# Minibinder design against Clostridium FliT

The target was the flagellar protein FliT from Clostridium.

Target sequence: MNYKEEAIKIELKLIELLKEEKFEEFDSHLEKREAFYKEYSEYSFEEAKEFFNSKEFKNYQNNLKQIYTKKNSEIKAELNRIANLKRANQGYQNSVVANNMFLNKKI

Starting binder: MEELLLAMMGIRVNPDGPFGFFLFIPISKELRDNLKEAKEEIEEGLEDIEEDEEEVNEEVKDEKKRKEYLDALDEYRDNLYEIAEKLGIELN

This is the structural model for those sequences.
Amino acid sequence: MNYKEEAIKIELKLIELLKEEKFEEFDSHLEKREAFYKEYSEYSFEEAKEFFNSKEFKNYQNNLKQIYTKKNSEIKAELNRIANLKRANQGYQNSVVANNMFLNKKI
Amino acid sequence: MEELLLAMMGIRVNPDGPFGFFLFIPISKELRDNLKEAKEEIEEGLEDIEEDEEEVNEEVKDEKKRKEYLDALDEYRDNLYEIAEKLGIELN
Repeated sequence: MNYKEEAIKIELKLIELLKEEKFEEFDSHLEKREAFYKEYSEYSFEEAKEFFNSKEFKNYQNNLKQIYTKKNSEIKAELNRIANLKRANQGYQNSVVANNMFLNKKI
Repeated sequence: MEELLLAMMGIRVNPDGPFGFFLFIPISKELRDNLKEAKEEIEEGLEDIEEDEEEVNEEVKDEKKRKEYLDALDEYRDNLYEIAEKLGIELN
């Protein structure tokens, strides 16, 4: 088995799954990555260490970080929008209750 | 030697280490937790809209004001559905 080639396939699949927002598959693949890198390190500590320190490995991790950061920011923006909509509706409904009580009592 | 390997394998549980993000898993969990929160807030909002519609129909006698309030609730509902669509959230 070529451990470096398999590691590259695993990292590229993680990037794909995160871009496609297949989070359950992404998490499952992360478990496979952990088991694989344990196996890789047991096969050759020096080769695994060399790969983890490589520019290639760091680029895969930076790519994952960039995708995560963008997606997380987008979700948080929508959560904030939901909170603002909720506050606006609560204020509107408080006005409905107050105006209705005043008008209905005709006093 | 072995300490370095163990540290690199342990990055999963220590996000503050030098390799924190590179091998760390909780990033997907944070995304999933935030999406779950958004789904729950949207579903709560939709329920609130139904309750508010009942209150408006029962309590607001002025036809113009009733329509205005119901139209505002329709807009709120449309916005919640738009957000669910943007986030890929399936609503029941």

All structures and binding outcomes here were computed from models of the complex, not measured.

## Trial 1: F21M/E55K/K61T

In the binder, loop residue F21 had no stable contact, E55 in helix 2 brushed target Q93 and V97, and loop residue K61 grazed target N104.

Predicted binding was essentially unchanged, so the starting binder remained the working design. M21 only grazed target Q61, and K55 and T61 stayed peripheral, probably leaving little to gain or lose.

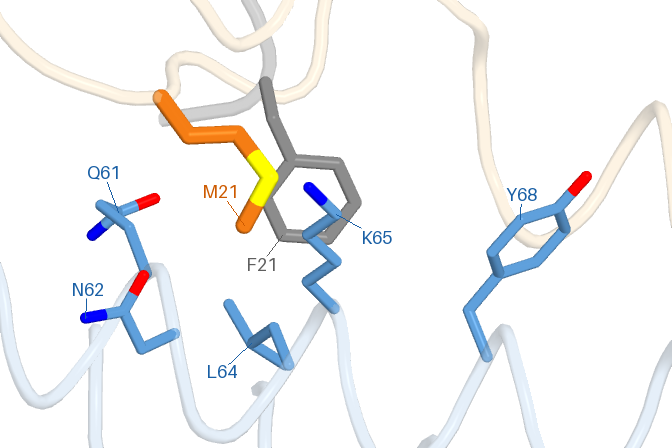
F21M near target Q61, K65 and Y68, with the old side chain gray, the new one orange and target residues blue. The close-ups each come from a single predicted structure, whose polar contacts are dashed; some don't hold up in repeat predictions, and the text doesn't count them.

## Trial 2: V13P/E41K/Y69G

Loop residue V13 had no lasting contact. E41 in helix 2 formed a salt bridge with target K86, and Y69 in helix 3 lay against target Y92 and V96.

Predicted binding improved, and all three edits were carried forward. P13 remained free, K41 only brushed target I82, and the G69 backbone hydrogen-bonded to target Q93. Binder R12 lost its salt bridge to target E34. Removing the tyrosine may have let helix 3 settle closer, but no edit was tested alone.

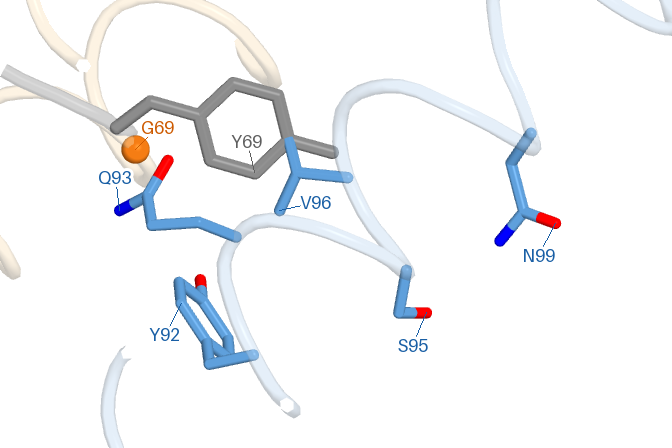
Y69G beside target Y92, Q93 and V96.

## Trial 3: E30R/E82K

E30 in helix 2 hydrogen-bonded to target N72 and paired with target K76. E82 in helix 3 formed a salt bridge with target R81.

The pair improved predicted binding and joined the working design. R30 rested against target Y68, while K82 had no stable partner. Arginine can lie favorably along an aromatic ring, but with both salt bridges gone, the contacts did not readily explain the gain.

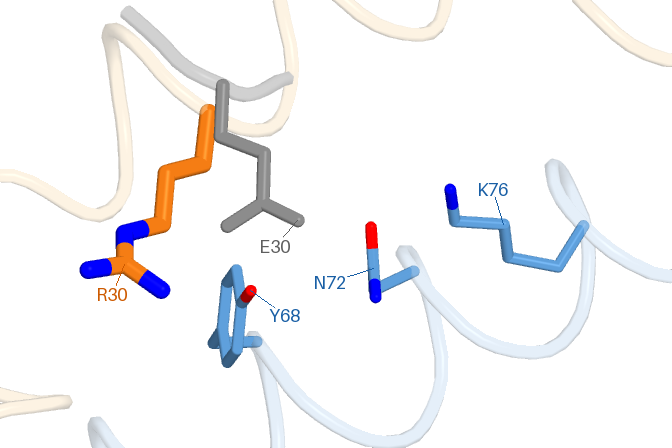
E30R with target Y68, N72 and K76.

## Trial 4: I42E/E68A/Y76F

I42 in helix 2 touched target I82. In helix 3, E68 grazed target Y92, and Y76 lay against target L85 and N89.

Predicted binding held level, and the edits were not kept. E42 and A68 retained their contacts, while F76 also reached target K86. The ring at position 76 apparently did not need its hydroxyl.

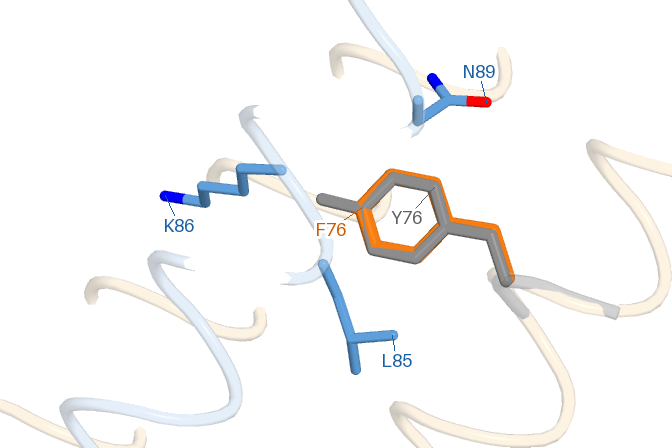
Y76F against target L85, K86 and N89.

## Trial 5: P18A/S28N/L46F

Loop residue P18 and helix 2 residue L46 had no stable contacts. S28, at the start of helix 2, touched target F26 and hydrogen-bonded to target D27.

Predicted binding was reduced, and the edits were dropped. N28 kept those contacts and added packing and a hydrogen bond with target F23, while A18 and F46 stayed unengaged. The contacts did not explain the loss; crowding at position 28 or altered binder folding were possible causes.

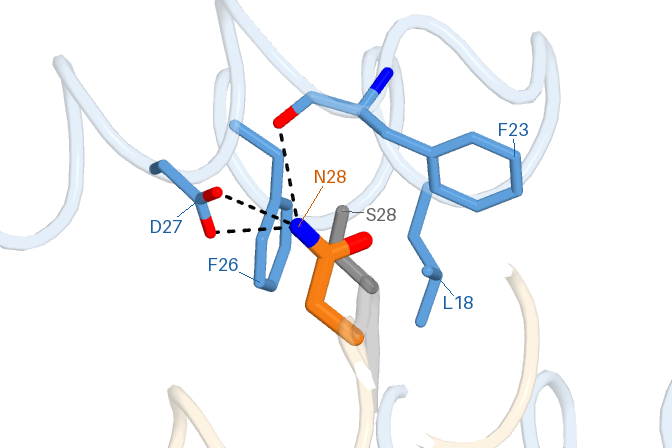
S28N among target F23, F26 and D27.

## Trial 6: L5R/L31S/I42E

L5 in helix 1 touched target K65. In helix 2, L31 nestled among target F23, Y68, K71 and N72, and I42 met target I82.

Predicted binding fell sharply, so the working design stood. The binder shifted, R5 moved to target F45, and S31 retained only target F23. E42 still touched target I82, but binder L80 no longer did. Since I42E had been tolerated in trial 4, the likeliest cause was serine leaving a hydrophobic pocket underfilled, although L5R could have contributed.

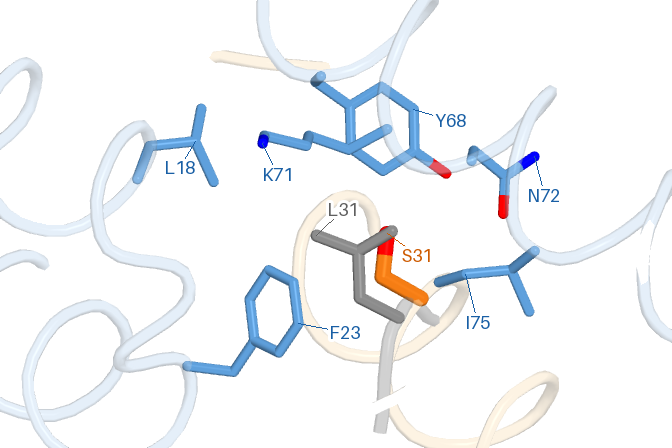
L31S amid target F23, Y68, K71 and N72.

## Trial 7: L5I/E59D/K61L

L5 rested on target K65. E59, at the end of helix 2, brushed target V97, N100 and N104, and K61 grazed the latter two.

The edits made no appreciable difference to predicted binding and were set aside. I5 lost its contact, while target N104 gained a backbone hydrogen bond with D59 and packing from L61. The apparently dispensable L5 contact strengthened the case against L31S in trial 6.

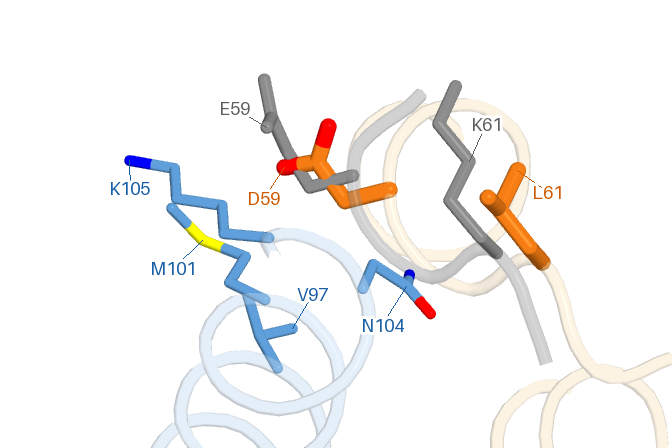
E59D and K61L near target V97 and N104.

## Trial 8: I27S/D52W/E59N

Loop residue I27 lay against target L18 and Y68. In helix 2, D52 hydrogen-bonded to target N89, and E59 lightly touched target V97, N100 and N104.

Predicted binding improved, making this the working design. W52 covered target Q93 and N94, while S27 and N59 made backbone hydrogen bonds with target Y68 and N100, respectively. Binder P26 took up packing against target Y68 as R30 eased away, and binder M9 reached target K65. Tryptophan's broad surface and a resettled loop were both plausible, inseparable contributors.

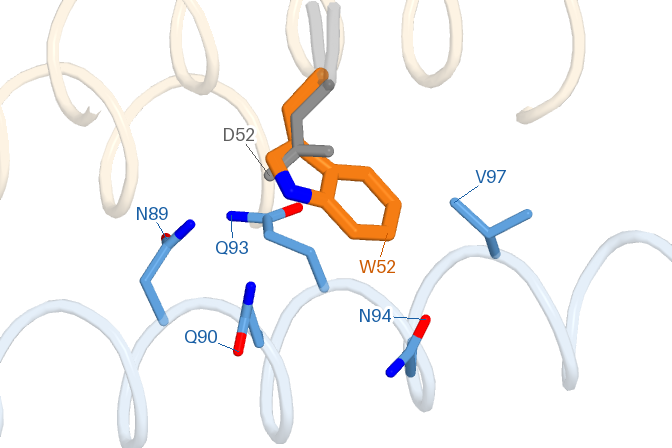
D52W beside target N89, Q93 and N94.

## Trial 9: F24Y/R32Y/V56L

Loop residue F24 had no stable contact. In helix 2, R32 lay on target F23 and formed a salt bridge with target D27, while V56 brushed target Q93 and V97.

A large reduction in predicted binding ruled these edits out. Neither Y24 nor Y32 engaged the target, and L56 remained marginal. R32Y was the likeliest cause, because arginine had supplied both a long stem for the aromatic ring and a positive tip for the aspartate.

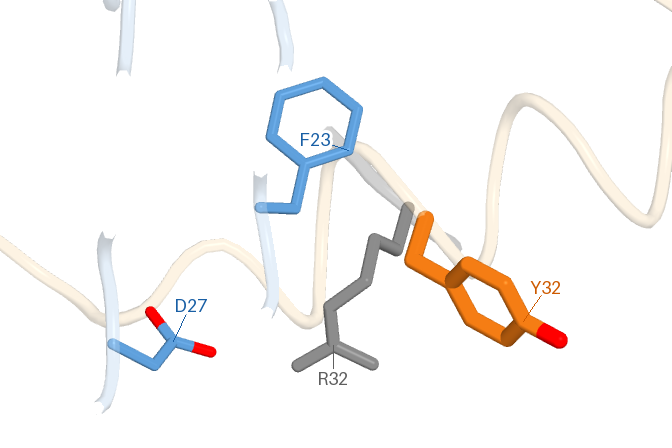
R32Y beside target F23 and D27.

## Trial 10: P18G/F22L/E37Q

In the loop, P18 now touched target S41, and F22 grazed target R33. E37 in helix 2 rested on target L79.

Predicted binding stayed about the same, and nothing was carried forward. G18 lost its contact, whereas L22 met target Y37 and made a backbone hydrogen bond with target R33. Q37 still touched target L79, suggesting that this contact did not depend on charge.

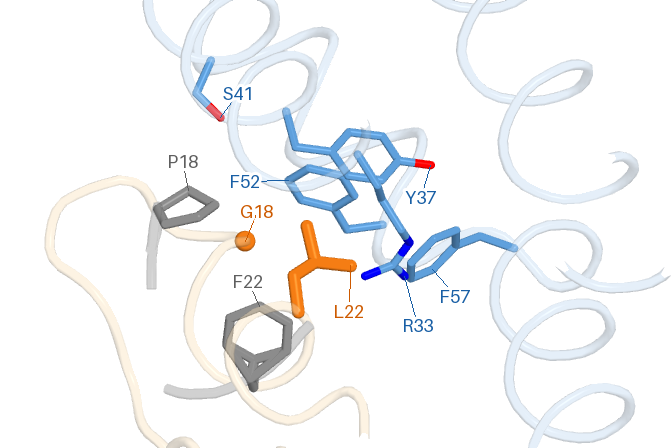
F22L and P18G near target R33, Y37 and S41.

## Trial 11: S28E/R30E

S28 touched target F23 and hydrogen-bonded to target D27 through both backbone and side chain. R30 only brushed target Y68 and N72.

The pair greatly reduced predicted binding and was discarded. The binder shifted, and E28 had no stable contact, although E30 regained its bonds to target N72 and K76. A larger, negative residue beside target D27 was probably unfavorable, but the partial reversal of trial 3 may also have mattered.

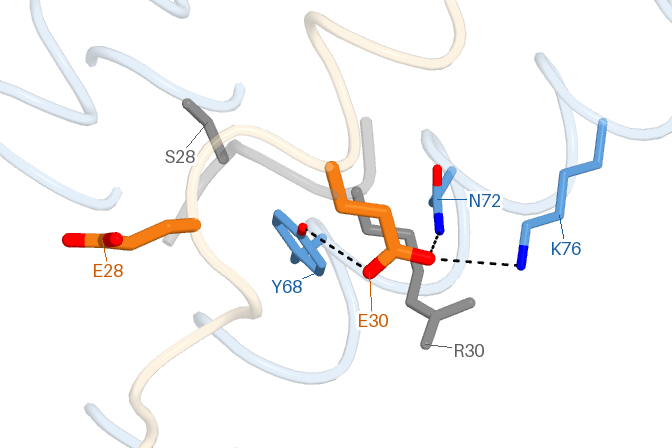
S28E and R30E with target Y68, N72 and K76, the old binder overlaid on the new pose.

## Trial 12: S28I/W52L/Y76N

S28 sat against target F23 and D27, W52 covered target Q93 and N94, and Y76 lay along target L85, K86 and N89.

Predicted binding dropped steeply, leaving the working design in place. The binder shifted, and I28 touched target F26 without bonding to target D27. L52 met target N89 and Q93, while N76 touched target L85 and hydrogen-bonded to target N89. Losing the aromatic rings could have hurt. However, every larger residue tried at position 28 had accompanied a loss, suggesting limited room there.

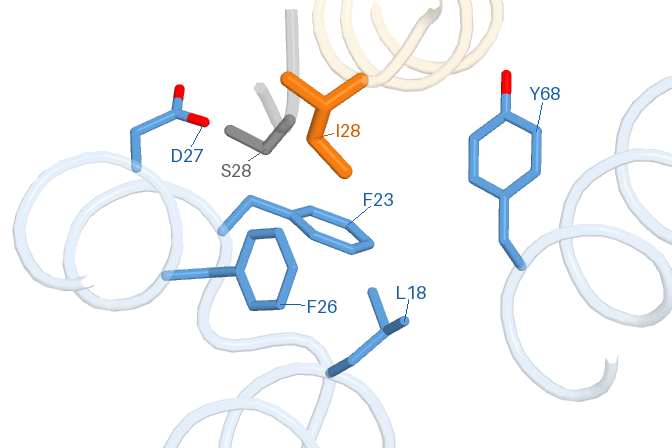
S28I near target F23, F26 and D27.

## Trial 13: F24Y/I42V

F24 had no lasting contact, and I42 rested on target I82.

Predicted binding was effectively unchanged, and neither edit was kept. Y24 stayed free, while V42 preserved the contact, which binder K41 joined. Tolerance of F24Y here pointed further toward R32Y in trial 9, though V56L was not excluded.

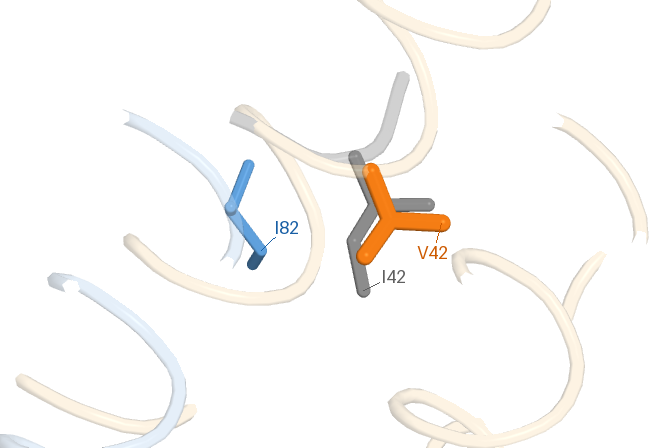
I42V against target I82.

## Trial 14: E55Y/V60P/A72I

E55 touched target V97, loop residue V60 lay against target V96, V97 and N100, and A72 in helix 3 met target Y92.

With predicted binding about level, the working design was retained. Y55 reached target K105, P60 grazed target F102 and L103, and I72 stayed on target Y92. Binder G69 and L73 lost target Q93. This end of the interface seemed able to trade contacts at little cost.

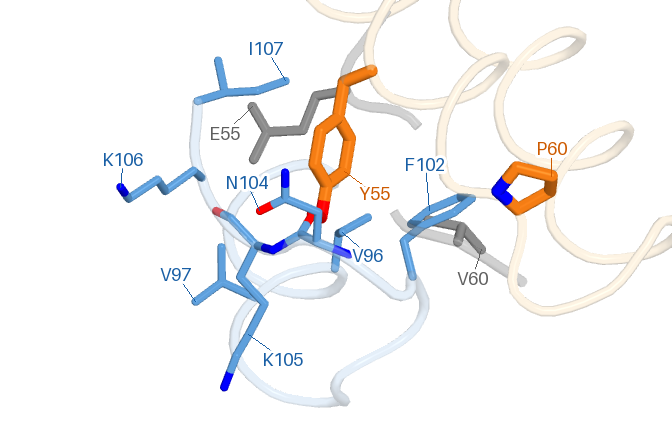
E55Y and V60P near target V96, V97, F102 and K105.

## Trial 15: A38Q/L87A

A38 in helix 2 faced target L79, and L87 in helix 3 lay against target I75 and E78.

Predicted binding was reduced, and the edits were dropped. Q38 still touched target L79, but A87 reached nothing, and binder K86 lost its packing against target E78. Uncovering hydrophobic target I75 was a likely cost, possibly compounded by a larger polar residue at position 38.

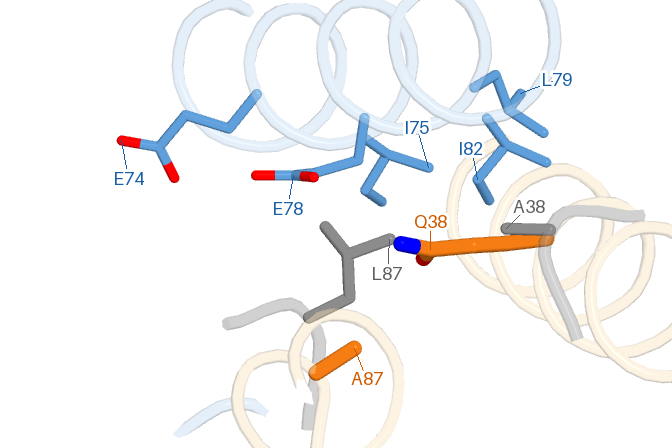
A38Q and L87A near target I75, E78 and L79.

## Trial 16: M9D/P18M/G69T

M9 in helix 1 touched target K65, P18 met target S41, and the G69 backbone hydrogen-bonded to target Q93.

No clear change in predicted binding followed, and the edits were not adopted. D9 lost its contact, M18 reached target F45, and T69 lay against target Y92 and V96. Binder V60 and L80 lost some packing, so gains and losses may have balanced.

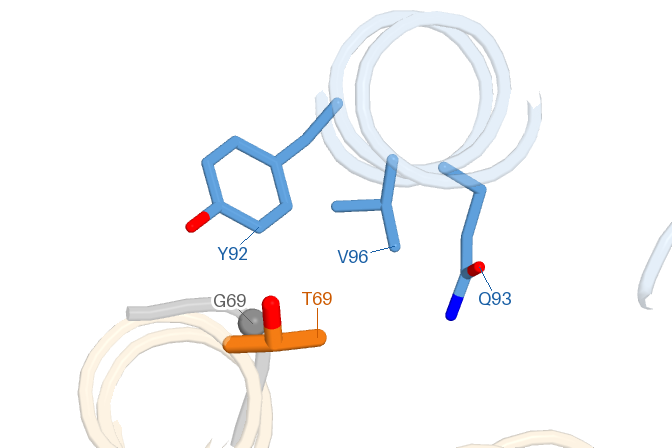
G69T beside target Y92, Q93 and V96.

## Final design and target preferences

The best design came from trial 8 and carried V13P/I27S/E30R/E41K/D52W/E59N/Y69G/E82K. Its predicted binding was greatly improved over the start, and its interface was modeled with confidence.

Final binder: MEELLLAMMGIRPNPDGPFGFFLFIPSSKRLRDNLKEAKEKIEEGLEDIEEWEEEVNENVKDEKKRKEGLDALDEYRDNLYKIAEKLGIELN

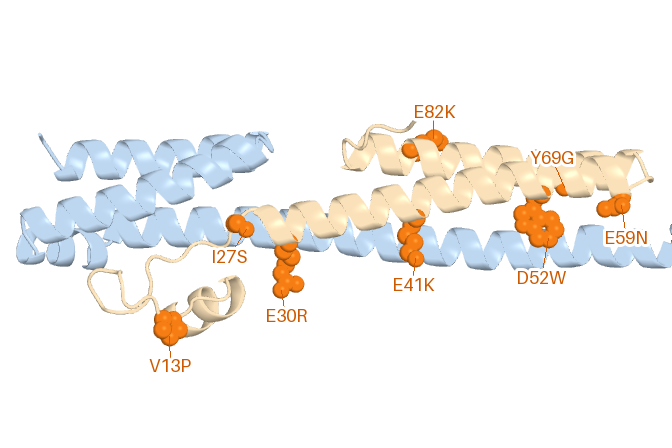
The final complex, with the target pale blue, the binder pale orange and side chains that differ from the start as orange spheres.

Because edits came in groups, individual preferences remained inferences. The predictions chiefly favored an intact start to binder helix 2: a small serine at 28 beside target D27, leucine at 31 between target F23 and Y68, and arginine at 32 spanning target F23 and D27.

Farther along, they favored hydrophobic cover of target I75, L79 and I82, supplied by binder L35, A38, L80, I83 and L87, of which only A38 and L87 were varied. Aromatic residues suited position 76, against target L85 and N89, and position 52, against target Q93 and N94. Binder positions 42, 55 and 61 tolerated varied chemistry, and the starting salt bridges from 30, 41 and 82 appeared dispensable.

The changes to avoid, according to the predictions, were enlarging residue 28, shrinking 31 or 87, and removing the arginine at 32.